Client: The target is a DUF2087 domain-containing protein: MTEKPLTHKQALAAVIQALGGSWDTERAMLALRVAGYWPPDDEAAGKEARRNLRELADDGLIVRPESDQAVYRLA

The starting nanobody, numbered sequentially along its chain, is: QGQLVESGGGLVQPGGSLRLSCADAGSTFRLALLGWYRQAPGKERELVARIAINGNTEYADFVKGRFTISRDNAKSTLYLQMNSLKPEDTAMYYCAKLVFGRDGSSYDYWGQGTRVTVSA

Predicted complex (target, then binder):
């Protein structure tokens, strides 16, 4: 069996796909920590979580059902 | 559910090796941040090593290349290979699991510990 290390964004995507539900910045921050992203402070963690959520939405994995809220779910 | 059971501790001479195991009876192992911690008498519990879903690892400075953390998701088992053991490594060793639940919450689960004693 060949195993490639996942990036933390790819691991976040895998967690979102496994769990479903609604994903805000705080939930994504925790998932990124579990996935292996260990920044020095919460500000850095929050920025990366928001960036990854936006990127996953741009990739088509998740959507924002309400455009005025930073909450995502599977497409 | 996070029932973690450590094993593999014991008495060993300085310079010796031990391999600790932590079996997880729960269903969330592959989606967990896993770690080994230790606590010596009179001291605070401290991180030894952790390993994330993506395989990223972190070791405490005192490890200095002597220990290796690994995970086997198929067997739901976490390992710590400890080489070149020193008397200062004498402690109770705990495995820990941080999981992410479907309700958006997270959990810390701890085992009961396995004792490692390094002495002549």
């Amino acid at each position: 069996m060949t195993e490639k290390p996942l990036t933390h964004k790819q691991a976040l995507a895998a967690v979102i796909q496994a769990l479903g539900g609604s994903w805000d910045t705080e939930r994504a921050m925790l998932a990124l920590r579990v996935a292996g992203y260990w920044p020095p402070d919460d500000e850095a963690a929050g920025k990366e979580a928001r960036r990854n959520l936006r990127e996953l939405a741009d990739d088509g994995l998740i959507v924002r059902p309400e455009s005025d809220q930073a909450v995502y779910r599977l497409a | 559910q996070g029932q973690l059971v450590e094993s593999g501790g014991g008495l060993v001479q300085p310079g010796g090796s031990l391999r600790l195991s932590c079996a997880d009876a729960g269903s969330t192992f592959r989606l967990a941040l896993l770690g080994w911690y230790r606590q010596a008498p009179g001291k605070e519990r401290e991180l030894v090593a952790r390993i994330a879903i993506n395989g990223n690892t972190e070791y405490a400075d005192f490890v200095k290349g002597r220990f290796t953390i690994s995970r086997d998701n198929a067997k739901s088992t976490l390992y710590l290979q400890m080489n070149s053991l020193k008397p200062e490594d004498t402690a109770m060793y705990y495995c820990a699991k941080l999981v992410f639940g479907r309700d958006g919450s997270s959990y810390d689960y701890w085992g009961q510990g396995t004792r490692v004693t390094v002495s002549a």

Consultant: All the structures and binding outcomes we discuss are computed, not measured.

Client: Is my colleague right that the nanobody's R50V variant binds more poorly than the starting design?

Consultant: Yes, predicted binding is weaker. R50 in CDR2 lies near the like-charged target R33 but rests against target W38. Valine yields no reliable pose, so that packing may outweigh the repulsion.

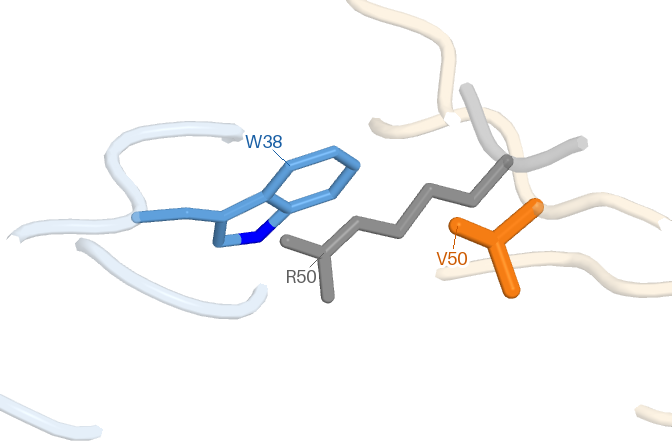
R50V beside target W38, with the old side chain gray, the new one orange and target residues blue. In every panel, a dashed line is a polar contact in that particular model; the text follows the consensus of the predictions, so the two can differ.

Client: Up, down or flat: binding after A32M/R50K/E58N?

Consultant: Down, in the prediction. Binder A32 grazes target V34, while binder R50 and E58 both meet target W38. The variant has no dependable pose, and no single mutation can be blamed.

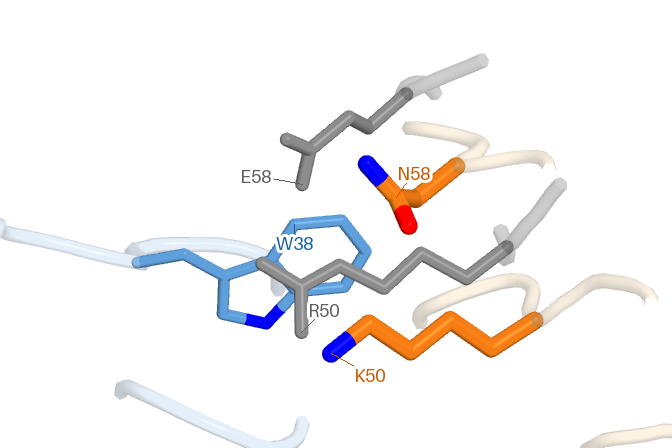
R50K and E58N with target W38.

Client: Should I worry that L98E might wreck binding?

Consultant: No, it is predicted to enhance it. L98 in CDR3 touches target V34. Glutamate keeps that contact and adds packing and a salt bridge with target R33, probably the source of the gain. Elsewhere, binder L31 and N54 gain packing, though two hydrogen bonds go. This becomes the working design.

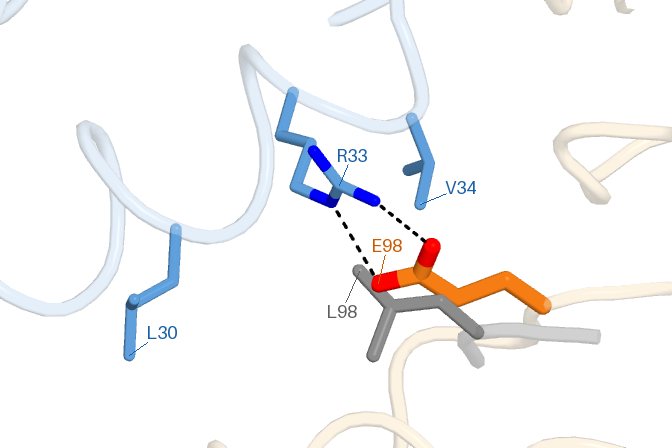
L98E with target L30, R33 and V34.

Client: Is it correct that adding N54S outperforms the working design?

Consultant: No, it is predicted to underperform badly. N54 in CDR2 forms backbone hydrogen bonds with target L6 and A35 and also contacts target T7, H8 and G36. Serine gives no trustworthy pose, perhaps because it fills too little space in this background.

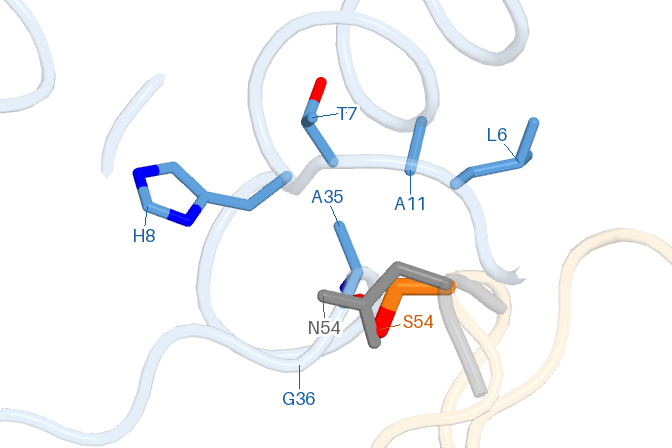
N54S among target L6, T7, H8, A35 and G36.

Client: After I53F, does the nanobody bind more or less avidly?

Consultant: Far less avidly, by prediction. I53 in CDR2 contacts target A11, V34 and A35. Phenylalanine reaches target L6 and V15 but gives up the packing and backbone hydrogen bond with target V34. Binder N54 also loses packing, suggesting that the ring fits poorly with its present neighbors.

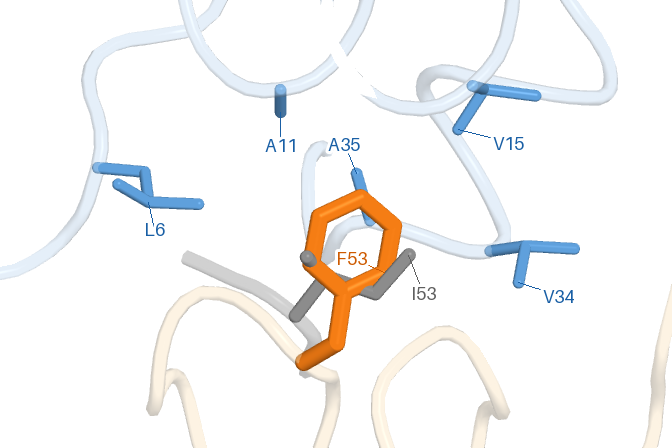
I53F with target L6, A11, V15, V34 and A35.

Client: My colleague thinks N54P/E98S/F100Y binds more poorly than the working design. Is that true?

Consultant: Yes, predicted binding is far poorer, with no reliable pose. Proline lacks the backbone NH of binder N54, serine cannot form the salt bridge to target R33, and tyrosine adds a hydroxyl where binder F100 meets target L19, W23, R27, L30 and A31. Any of these could contribute.

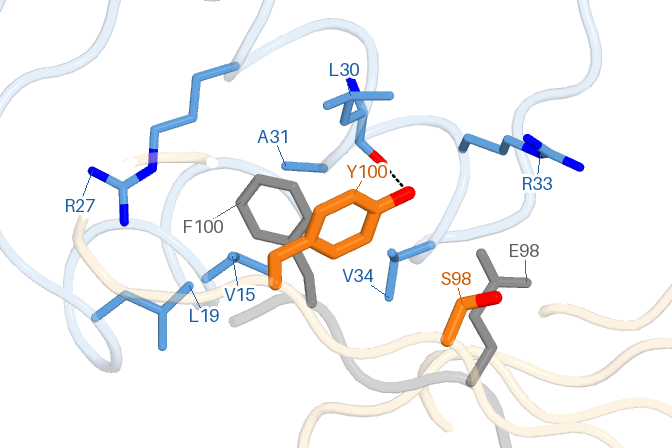
F100Y and E98S near target L19, R27, L30, R33 and V34.

Client: Up, down or flat after L33A/A52N/N54I?

Consultant: Sharply down, as modelled. Binder L33 contacts target R33, V34 and W38, binder A52 also meets W38, and binder N54 lies along target L6 to H8. Changing all three leaves no convincing pose, and their effects cannot be separated.

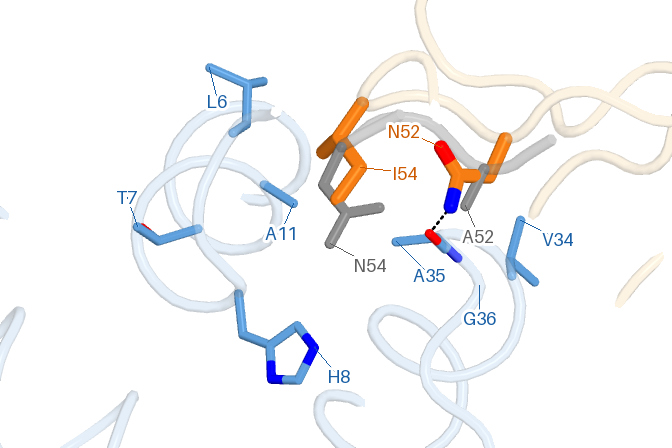
N54I and A52N near target L6, T7, H8, V34 and A35.

Client: I'm worried R30G might wreck binding. Should I be?

Consultant: Yes, binding is predicted to worsen greatly, and the pose becomes uncertain. R30 in CDR1 has no consistent target contact, so contacts don't explain this. Glycine might loosen the loop.

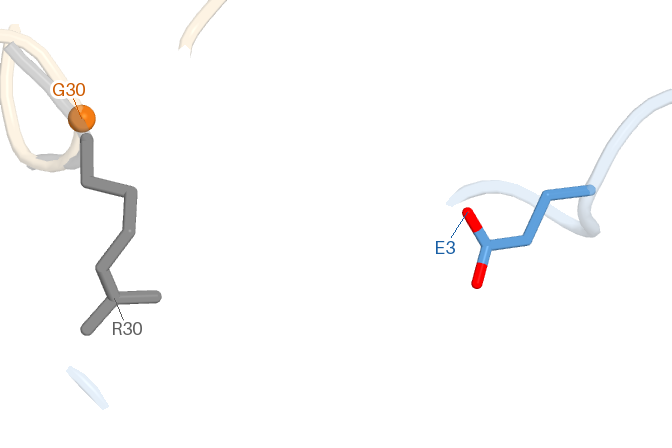
R30G with target E3.

Client: Would you say T57R outperforms the working design?

Consultant: No, it is expected to underperform. Either residue at this CDR2 position only brushes target W38. The effect may be indirect, since binder N54 loses packing with target T7, and binder E98 with target R33.

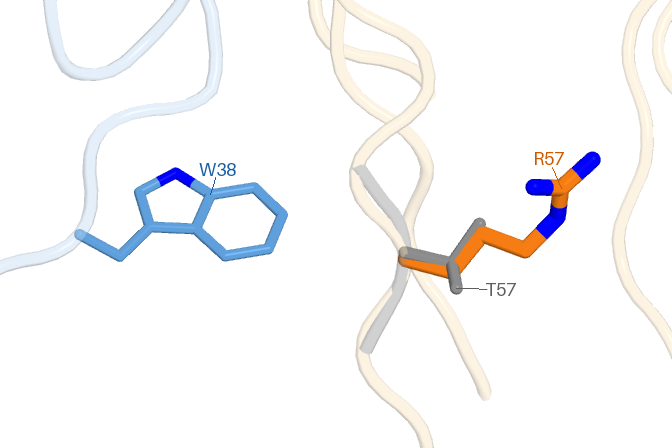
T57R beside target W38.

Client: Is binding more or less avid after E98R?

Consultant: Much less avid, the prediction says, with no settled pose. Arginine replaces the salt bridge to target R33 with a like charge. Together with L98E, this suggests that a negative charge suits the position.

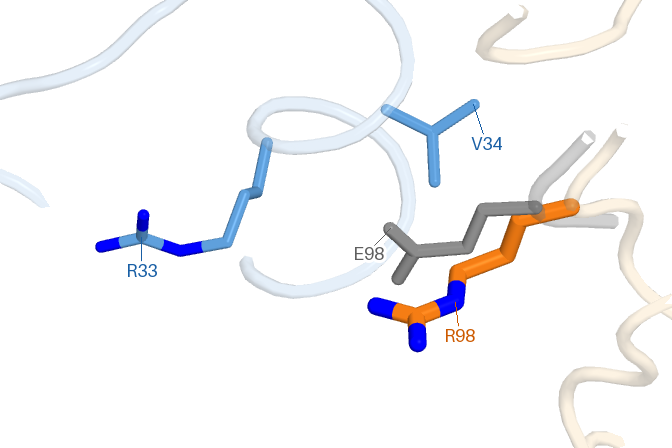
E98R with target R33 and V34.

Client: Does N56G bind more poorly, as my colleague suspects?

Consultant: Yes, predicted binding falls steeply. N56 in CDR2 hydrogen-bonds to the backbone of target G36 and leans on target W38. Glycine gives no reliable pose, plausibly because it has no side chain for either job.

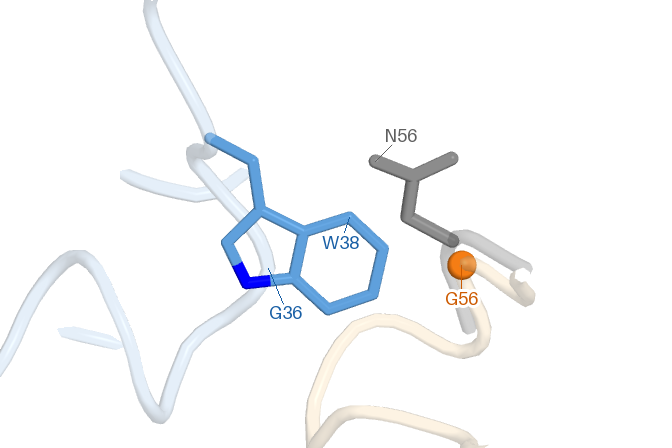
N56G with target G36 and W38.

Client: And L31K: up, down or flat?

Consultant: Down, as computed. L31 in CDR1 rests on target A14, whereas lysine only skims target V34. Binder I53 also loses its contact with target A11 and its backbone hydrogen bond to target V34. A nonpolar side chain seems to seat this region better.

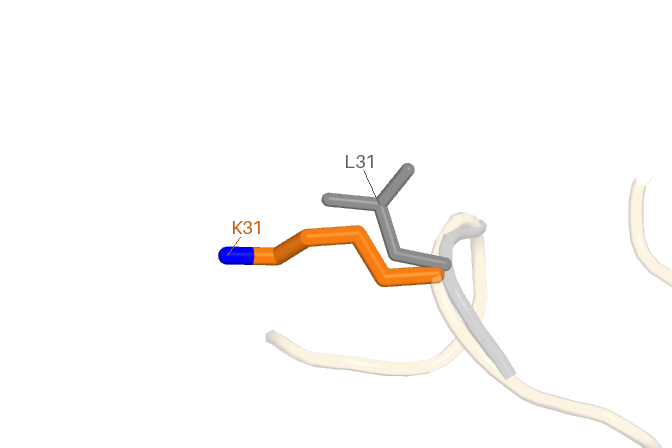
L31K, with the old binder laid onto the new pose.

Client: Should I be concerned about L33H?

Consultant: Yes, binding is predicted to be far worse. L33 in CDR1 nestles against target R33, V34 and W38. Histidine leaves no dependable pose, and its rigid, polar ring probably suits that largely hydrophobic contact poorly.

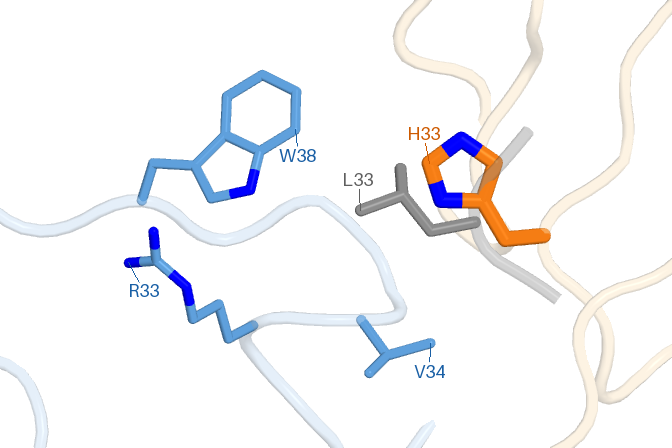
L33H with target R33, V34 and W38.

Client: Is it fair to say A52T outperforms the working design?

Consultant: No, its modelled binding falls far short. A52 in CDR2 sits against target W38, and threonine has no convincing pose. There may be too little room for a branched side chain.

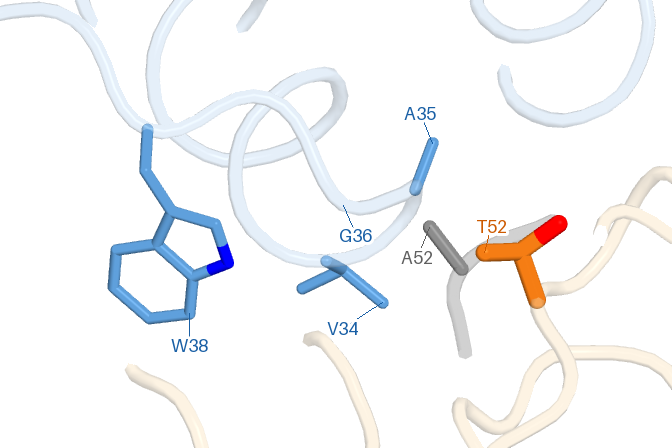
A52T with target V34, A35, G36 and W38.

Client: Does G101S bind more or less avidly?

Consultant: Less avidly, by prediction. Both residues at this CDR3 position make only glancing contact with target L19 and R27. Binder E98 loses packing with target R33, but the local contacts offer no explanation.

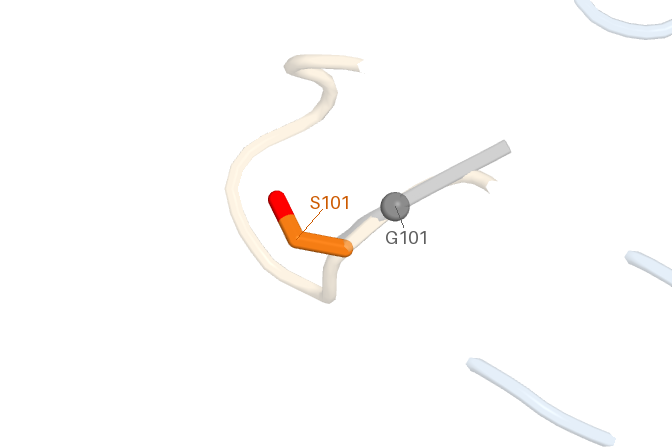
G101S in the binder's CDR3.

Client: My colleague expects I53F/N54S/F100L to bind more poorly than the working design. Do you agree?

Consultant: No, it is predicted to bind more strongly. Binder F53 reaches target L6 and V15 while keeping isoleucine's packing on target A11, V34 and A35. Binder S54 sheds asparagine's packing but hydrogen-bonds to the backbone of target L6 and A35. Binder L100 keeps target L19, L30 and A31, trading W23 and R27 for V34, and the backbone of binder G101 regains a hydrogen bond to target R27.

I53F and N54S each hurt alone, so the mutations may depend on one another, though no variant isolates F100L. All three join L98E in the working design.

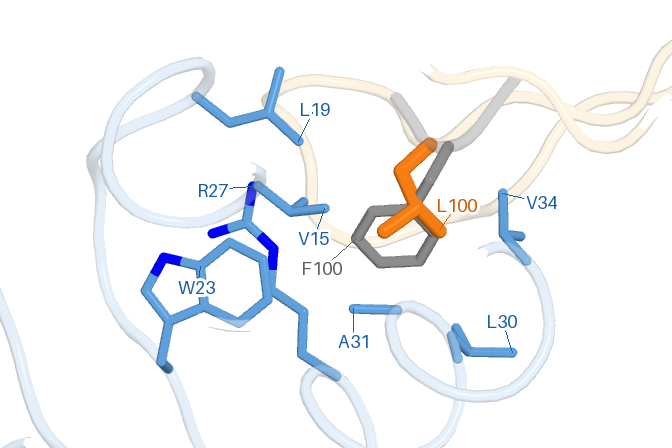
F100L among target V15, L19, W23, R27, L30, A31 and V34.

Client: Up, down or flat: binding after A52G?

Consultant: Sharply up, in the prediction. Binder A52 presses on target A35 and W38, whereas glycine hardly touches that stretch. Binder F53 gains backbone hydrogen bonds with target V34 and A35, and binder L31 reaches target V15, although binder N56 loses its packing on target W38. Removing the methyl probably lets the backbones approach, which also fits the result for the bulkier threonine. The working design takes on A52G.

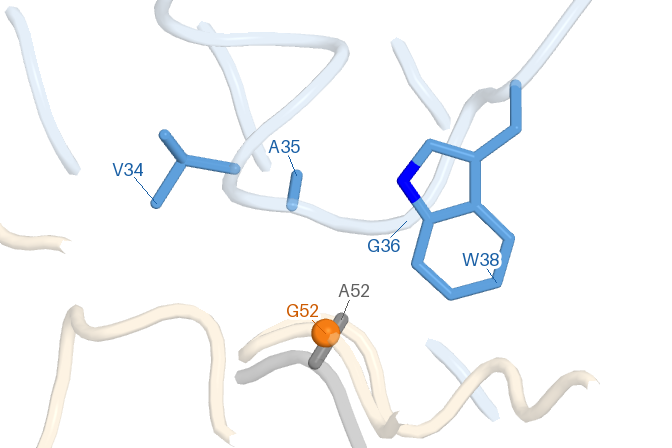
A52G with target V34, A35, G36 and W38.

Client: Which design is best overall?

Consultant: A52G/I53F/N54S/L98E/F100L, with a confidently modelled interface and far better predicted binding than the start: QGQLVESGGGLVQPGGSLRLSCADAGSTFRLALLGWYRQAPGKERELVARIGFSGNTEYADFVKGRFTISRDNAKSTLYLQMNSLKPEDTAMYYCAKEVLGRDGSSYDYWGQGTRVTVSA

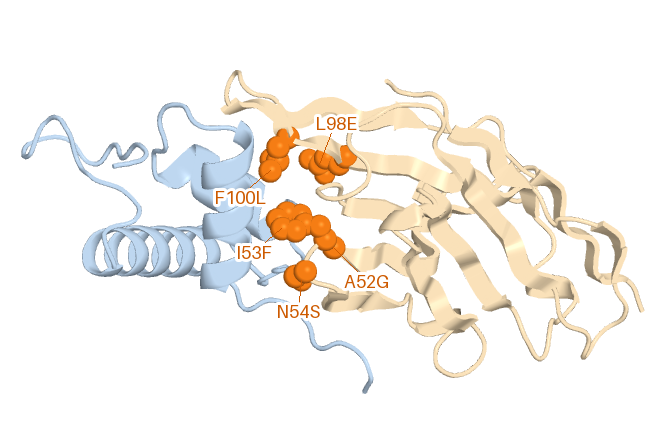
The final complex, with the target pale blue, the binder pale orange and side chains that differ from the start as orange spheres.

Client: So what does this target want from a binder?

Consultant: The predictions favor a CDR2 that pairs its backbone closely with target L6, V34 and A35. That means glycine at binder position 52, followed by a hydrophobic F53 covering target L6, A11, V15, V34 and A35, and a small, hydrogen-bonding S54. Those last two are favored as a set with binder L100, which covers the nonpolar patch around target L19, L30 and A31.

They also favor an acidic residue at binder position 98 opposite target R33, and keeping the binder's nonpolar L31 and L33, its N56 against target G36, and its R50 and E58 against target W38.

On the binder, they argue against bulk at 52, positive charge at 98, lysine at 31, histidine at 33 and glycine at 56. Binder R30, T57 and G101 are best kept too, since the replacements tried weaken predicted binding despite how little these residues touch the target.